Side-chain substitutions in a minibinder against a HicB-like antitoxin

The target, a HicB-like antitoxin domain-containing protein from Lactobacillaceae: MKKNILMYPTIFEEITDESGHYYVVSSPNIPGMHTDGATMQEAVEYAVDAIATMLDGEQYPQPDDPTAWTLQANQQVVYVSVDMDAWQAEKMRMRKLQTVRRTITIPEYLNDQAKALKINVSRVATEALERVLNTAK

The starting binder, 65 residues long: DIEKRFKRIIKNNPNVPLPTLYGAVKYLVYKYYPDASDEELEELIEESKEIFKELYEEFLKEKKQ

Predicted starting complex, target first:
Amino acid sequence: MKKNILMYPTIFEEITDESGHYYVVSSPNIPGMHTDGATMQEAVEYAVDAIATMLDGEQYPQPDDPTAWTLQANQQVVYVSVDMDAWQAEKMRMRKLQTVRRTITIPEYLNDQAKALKINVSRVATEALERVLNTAK
Amino acid sequence: DIEKRFKRIIKNNPNVPLPTLYGAVKYLVYKYYPDASDEELEELIEESKEIFKELYEEFLKEKKQ
């Protein structure tokens, strides 16, 4: 789908214990999505990230019908909307800020000329890779 | 403290199989180490699963006393 805005029902469980008051989040719809937050707002924000993390690179499940779920007295259904395109764009933006070191081999005459002209080889390599990747499909 | 989060997940999800809870480990590693490279994250996730498994087994032993 070109539009990757998803909505999944989740279960929010309200807990008070020695750690204080908080919300525990899970969903039968998304096995492995388990998080928590100190407030409802924080728990929803964390649920968005947890859902997106679980689904990134995966086939998106169909949303369940939560009226079929059996809830405890301290549980409620909360629908969480996830814009996967926006999430993936932010993840890619953060990756562009990260660098890694790689050793490459280039012809000696190019290395000598780049040095003489004070060319930033890392920047040139980055720009060339970006160009190639933008045209690759 | 990521171990405190692991313990809270285990405590609050006692009937969820361990392999399923590894999804929460992956998410928490990403959250607690936002500046780590992809390679570092993969290593941290595997190390964290081992720690999580130990905590899970300790939790089960305490329940059985």

The site spans target strands bearing Y22, V24 and D36, loops bearing D17, E18 and H34, and helical surfaces around Y46 to T53 and R95. Initially, the binder's first helix offers basic side chains to the acidic strand and loop residues. Its second helix lies along target H34, Y46, A50 and T53, and D38 in its third pairs with target R95. All structures here are models, and all effects on binding are computed from them, not measured.

Each candidate carries binder substitutions made in the current lead, the best design so far, and is compared with it.

1. K26Y+K31H ranks worse than the starting design. Binder K26 originally grazes target T53, while K31 rests against target Y46. With both flexible, positive side chains replaced by rings, no reliable bound arrangement emerges, and neither substitution can be blamed individually.

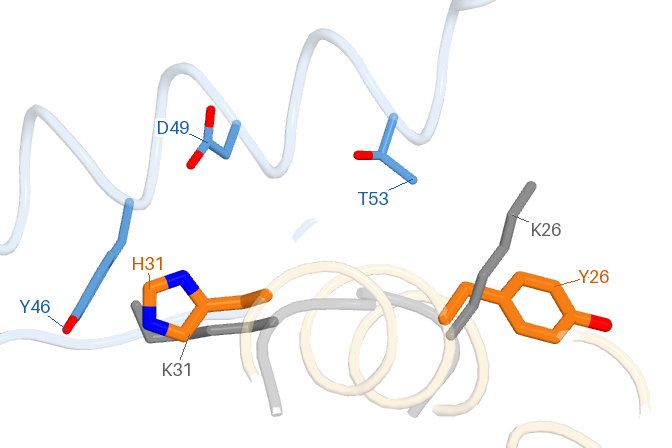
K26Y+K31H near target Y46, D49 and T53, with old side chains in gray, new ones in orange and target residues in blue. The close-ups each come from a single predicted structure, whose polar contacts are dashed; the text follows the consensus of the predictions, so the two can differ.

2. D35Y is predicted to boost binding and becomes the current lead. The loop aspartate only brushes target Q98, whereas tyrosine lies against target M94 and L97 and forms a backbone hydrogen bond with target T99. Binder P34 also reaches M94. An aromatic ring plausibly suits this nonpolar patch better than a carboxylate, outweighing contacts lost by binder T20 and A24.

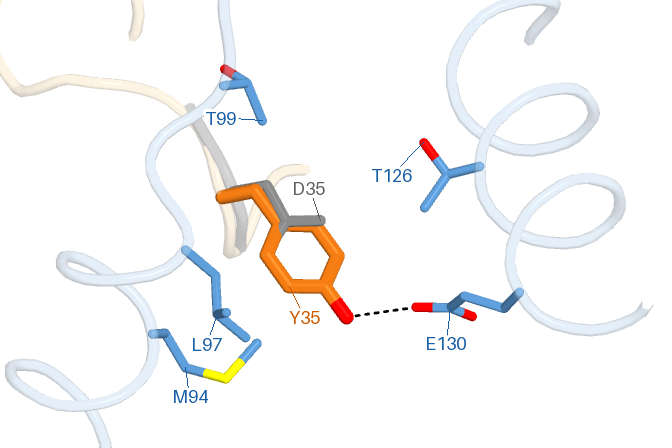
D35Y with target M94, L97 and T99, the old binder overlaid on the new pose.

3. With A36K, predicted affinity rises, and the lysine is kept. The alanine makes marginal contact with target T99; the new residue forms a hydrogen bond to target R95 involving the backbone. This may help secure the loop, although the bond does not establish a role for lysine's charge. Binder R5 meanwhile loses its salt bridge to target D36.

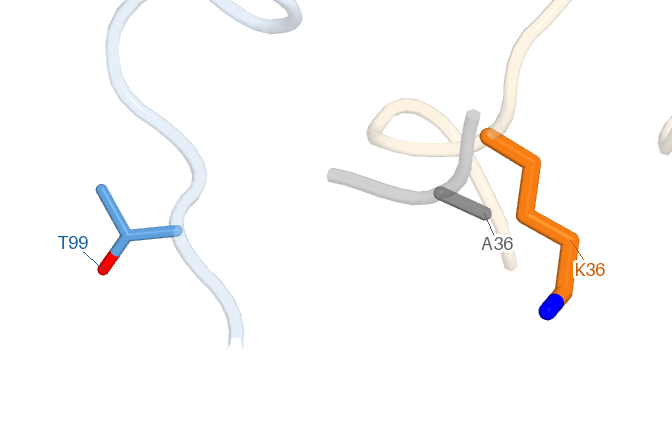
A36K beside target T99.

4. N12T+K26Q is strongly disfavored by the calculation. In the current lead, binder N12 hydrogen-bonds to target Y22 and D36 and sits against V24, while binder K26 bonds to the backbone of target T53. The candidate cannot be placed with confidence. Threonine's branching near the backbone or the loss of lysine's charge could be responsible, but the pair leaves this unresolved.

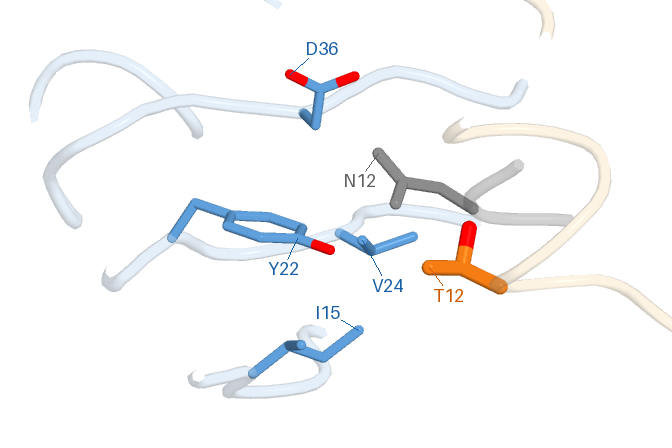
The N12T substitution among target I15, Y22, V24 and D36.

5. K31R leaves predicted binding essentially unchanged. In this lead's model the lysine only skims target Y46, while arginine leans on that ring and forms a salt bridge with target D49. Binder R5 also regains its bridge to target D36. These attractive-looking contacts bring no net advantage, and the lysine stays.

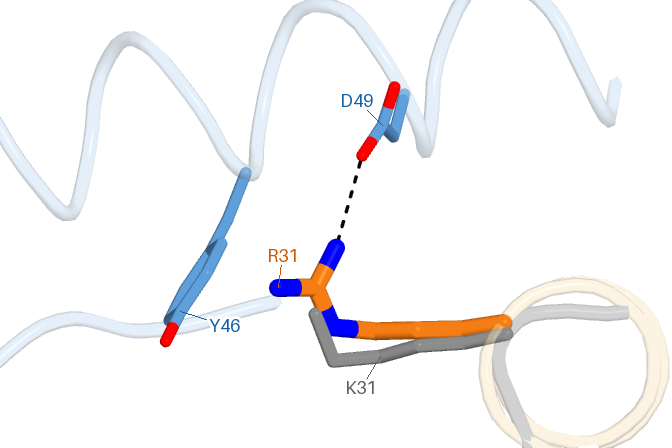
K31R alongside target Y46 and D49.

6. P34L comes out behind in the prediction. The proline has only a glancing contact with target R95, whereas leucine reaches target K91 and M94 and makes a backbone hydrogen bond with R95. However, binder Y27 loses its hydrogen bond to target T35. Proline restricts backbone motion, so its value may lie in shaping the loop.

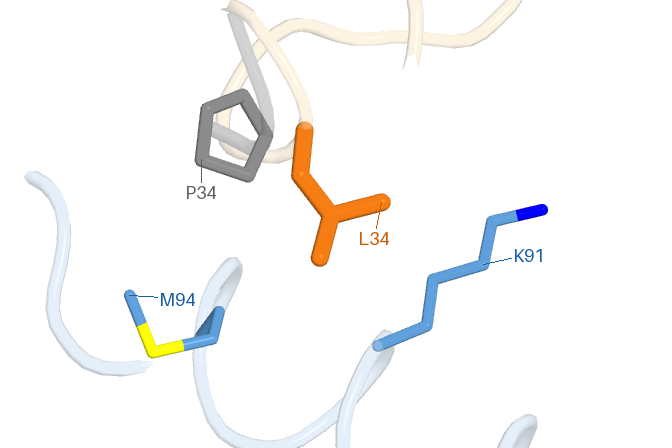
P34L next to target K91 and M94.

7. Predicted affinity falls with Y35D+K36Q. Binder Y35, here lying against target Q98, and K36, bonded to target R95, give way to residues that keep no consistent hold on the target. The result agrees with the earlier gains at these loop positions, though it does not divide the cost between them.

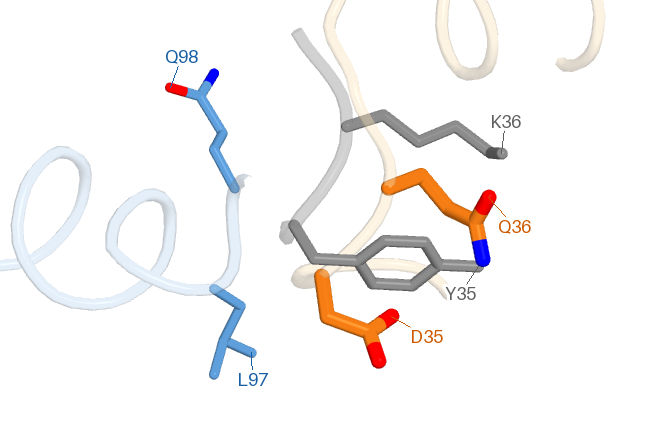
Y35D+K36Q near target L97 and Q98.

8. N12A+Y27N is favored by the calculation, and both substitutions are carried forward. Alanine gives up the hydrogen bonds to target Y22 and D36 but stays against target V24. At position 27, a ring spread over target T35, D49 and A50 becomes a compact amide that bonds to the backbone of target H34 and still touches A50. Binder R5 pairs with target D36, and R8 bonds to the backbone of target S19. Smaller side chains may let both helices seat better, but this comparison credits only the pair.

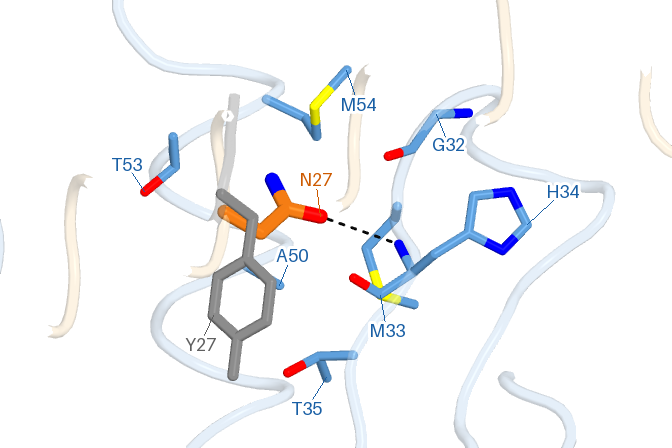
The Y27N substitution with target H34, T35, A50, T53 and M54.

9. K26D is predicted to diminish binding. Lysine lies along target T53, but the shorter aspartate has no lasting contact, and binder N27 trades its bond to the target H34 backbone for bonds to target D49 and T53. Lost reach is a likely cause, and a negative charge may also be unwelcome on a helix facing target D49.

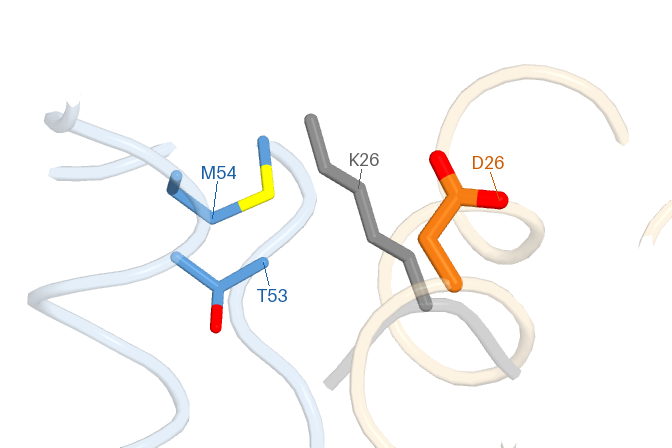
K26D near target T53 and M54.

10. A12V ranks far worse. Valine retains alanine's contact with target V24 and adds target I15, but binder R8 loses its hydrogen bonds to target S19, and binder I9 leaves target T35. The branched side chain probably takes more room than this spot allows, disturbing the first helix.

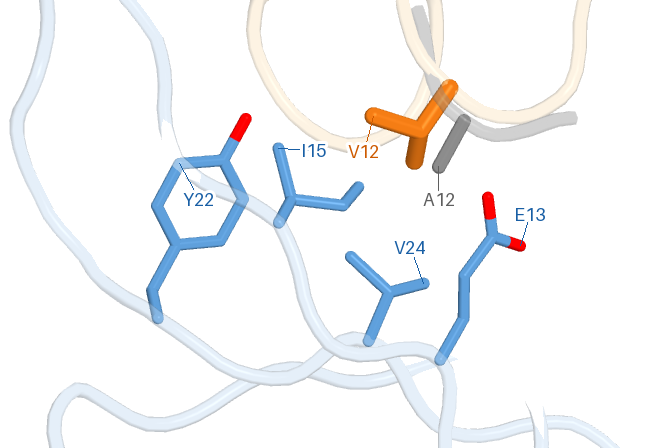
A12V among target E13, I15, Y22 and V24.

11. For R5Q+A12H, predicted affinity falls sharply. Arginine's salt bridge to target D36 and hydrogen bond to target Y46 are reduced to a faint contact between glutamine and D36. Histidine adds contact with target I15 and a hydrogen bond to Y22, but the binder shifts, and its R8 and I9 lose the same contacts as with valine. Crowding at position 12 is again plausible, though the missing charge at position 5 may contribute.

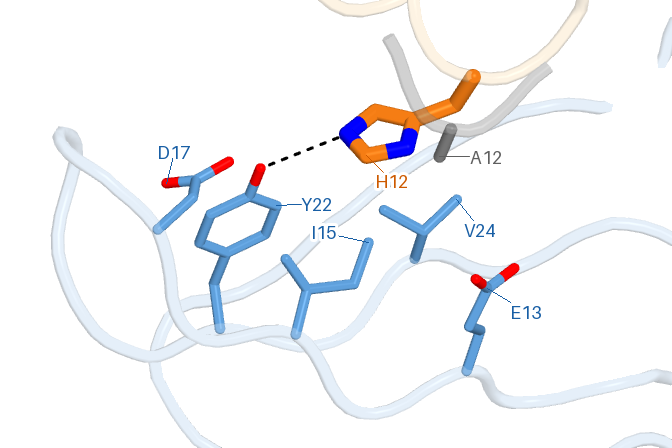
The A12H substitution with target I15, Y22 and V24.

12. N13I comes out far behind in the prediction. The loop asparagine lightly touches target V24, S26 and H34, and with isoleucine the model finds no dependable placement. Such faint contacts do not explain so large a loss. Asparagine adopts backbone conformations that isoleucine tolerates poorly, so it may support the turn after the first helix.

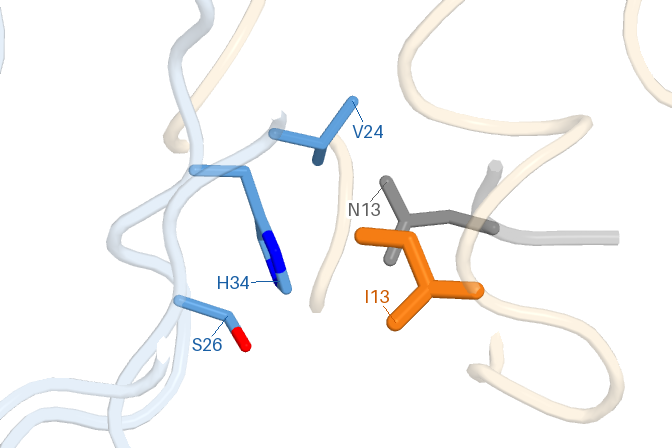
N13I beside target V24, S26 and H34.

13. L41I ranks about level with the current lead and is not adopted. Leucine in the third helix just reaches target R95, and isoleucine has no persistent target contact. Exchanging similar hydrophobic residues at the fringe of the interface appears to matter little.

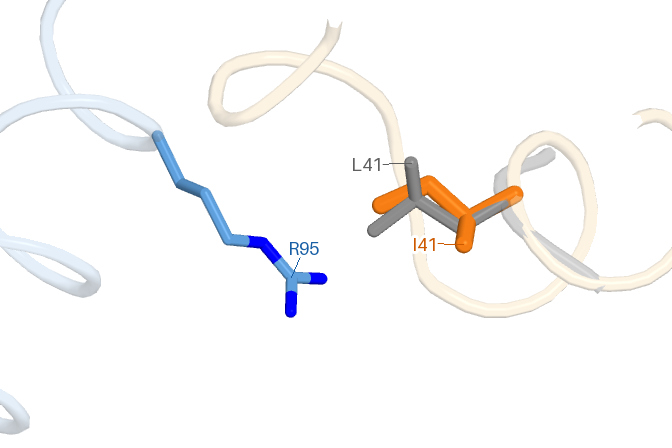
L41I near target R95.

14. N27Y is predicted to diminish binding greatly. The restored tyrosine covers target T35, D49, A50 and T53 and bonds to the backbone of target Y46, but asparagine's bond to the target H34 backbone is gone. Binder R8 loses a bond to target S19, and binder Y30 leaves target T53. This reversal isolates position 27: with A12 present, the compact amide is preferred, perhaps because the ring prevents close seating.

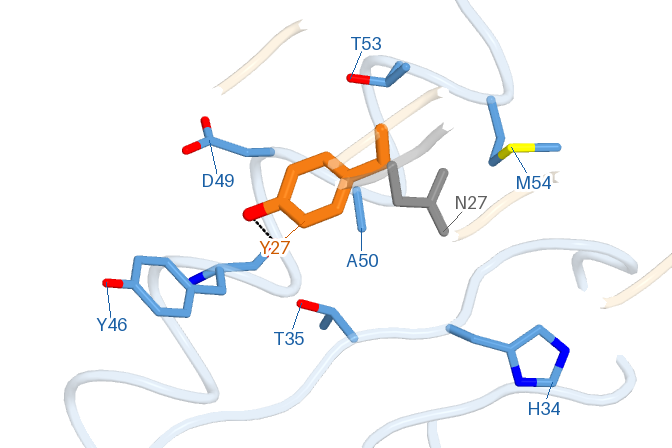
N27Y with target H34, T35, Y46, D49, A50 and T53.

15. Y32E comes out ahead in the prediction and becomes the current lead. Tyrosine touches target N134 and shares a backbone hydrogen bond with it, while glutamate makes no sustained target contact. Binder L28 settles against target T35, and binder R8 loses its salt bridge to target D36. The contacts offer no clear explanation for the gain.

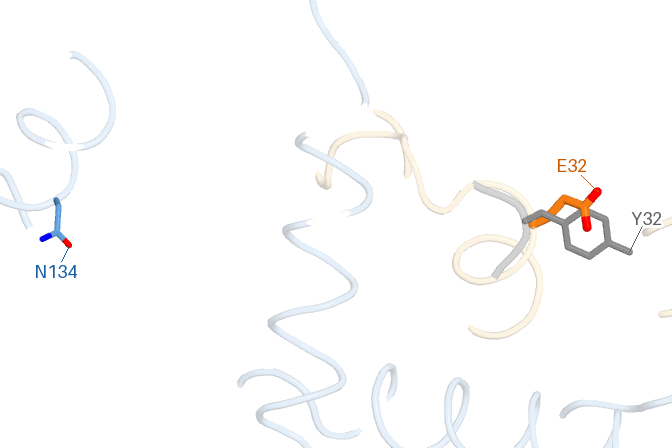
Y32E near target N134.

16. The calculation disfavors K26R+K31R. Arginine 26 keeps lysine's contact with target T53. Arginine 31 stays against target Y46 but exchanges the salt bridge with target D49 for one with D36, also bonding to target T35. Binder R5, V16 and L28 lose contacts with target Y46, H34 and T35, respectively, so preserving charge does not preserve the modelled fit.

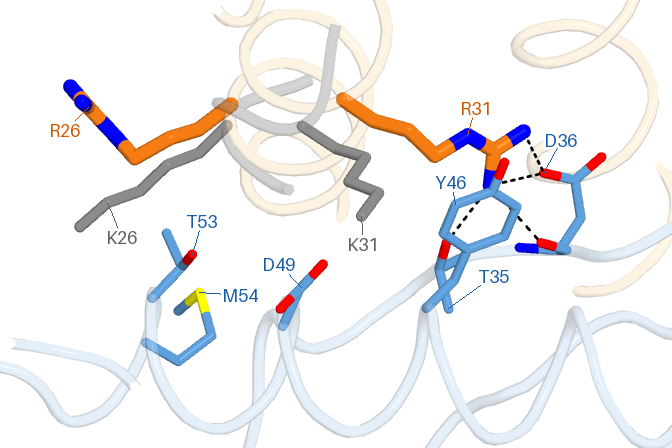
K26R+K31R with target T35, D36, Y46, D49 and T53.

17. K31R alone makes no appreciable difference to predicted affinity, and the lead is retained. Both lysine and arginine lie against target Y46 and D49 and form a salt bridge with D49. Either long, positive side chain seems able to serve this aromatic and acidic pair.

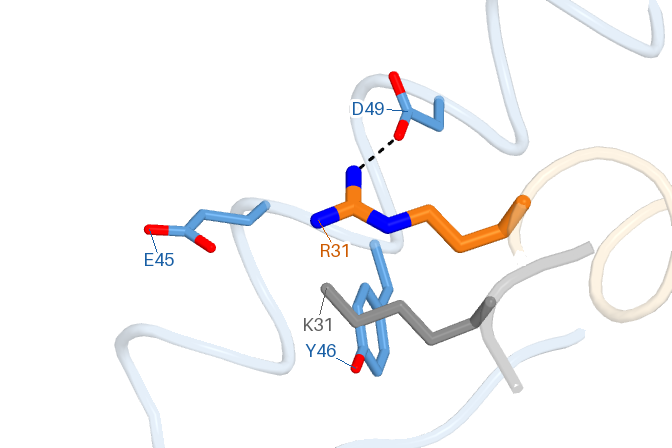
K31R beside target E45, Y46 and D49.

18. K26R alone ranks worse. Arginine touches target T53 just as lysine does, and binder K4 gains contact with target S19, but binder K31 no longer lies against target D49. The broader guanidinium group may unsettle neighboring contacts. Since K31R is neutral, position 26 is the likelier source of the double substitution's loss.

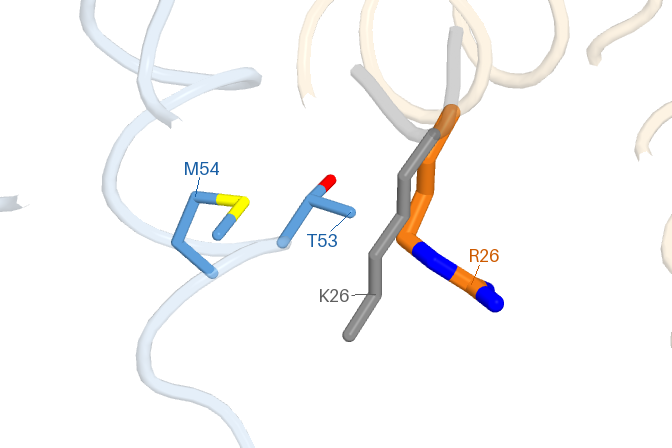
K26R near target T53 and M54.

The best design overall is candidate 15, which combines N12A, Y27N, Y32E, D35Y and A36K. It ranks far above the starting design, and its interface is modelled with confidence.

Its sequence: DIEKRFKRIIKANPNVPLPTLYGAVKNLVYKEYPYKSDEELEELIEESKEIFKELYEEFLKEKKQ

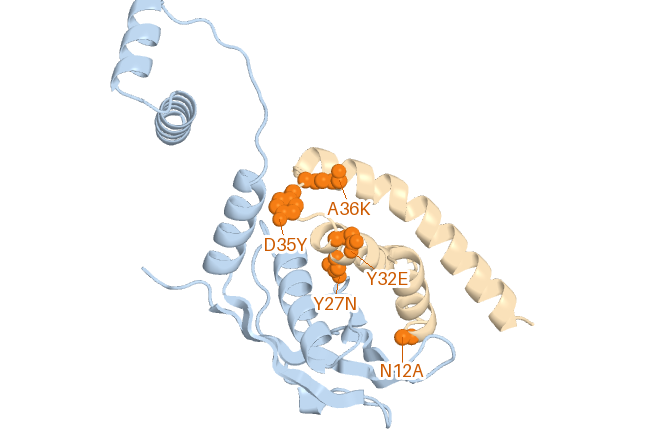
The whole final complex, with the target in pale blue, the binder in pale orange and side chains that differ from the start as orange spheres.

The predictions favor a binder with compact side chains where its helices meet the target closely: alanine at position 12 against target V24, and asparagine at 27, bonded to the target H34 backbone beside A50 and M54. Binder I9, V16, L21 and L28 supply nonpolar contact around target H34 and T35. Charged residues complete the modelled interface, with binder R5 at target D36, K11 at D17 and E18, and D38 at K91 and R95, while binder R8 hydrogen-bonds to target S19. Most of these supporting residues are not tested individually.

Lysine is preferred at binder position 26, along target T53, while position 31 accepts lysine or arginine against target Y46 and D49. In the following loop, the calculation favors proline at 34, tyrosine at 35 against target M94 and L97, and lysine at 36. Glutamate is favored over tyrosine at 32 for reasons that remain unclear.

The predictions argue against added bulk at position 12, isoleucine at 13, aspartate or arginine at 26, tyrosine at 27 alongside A12, and leucine at 34. On this target, a side chain that touches more residues often ranks worse, apparently because it costs contacts elsewhere.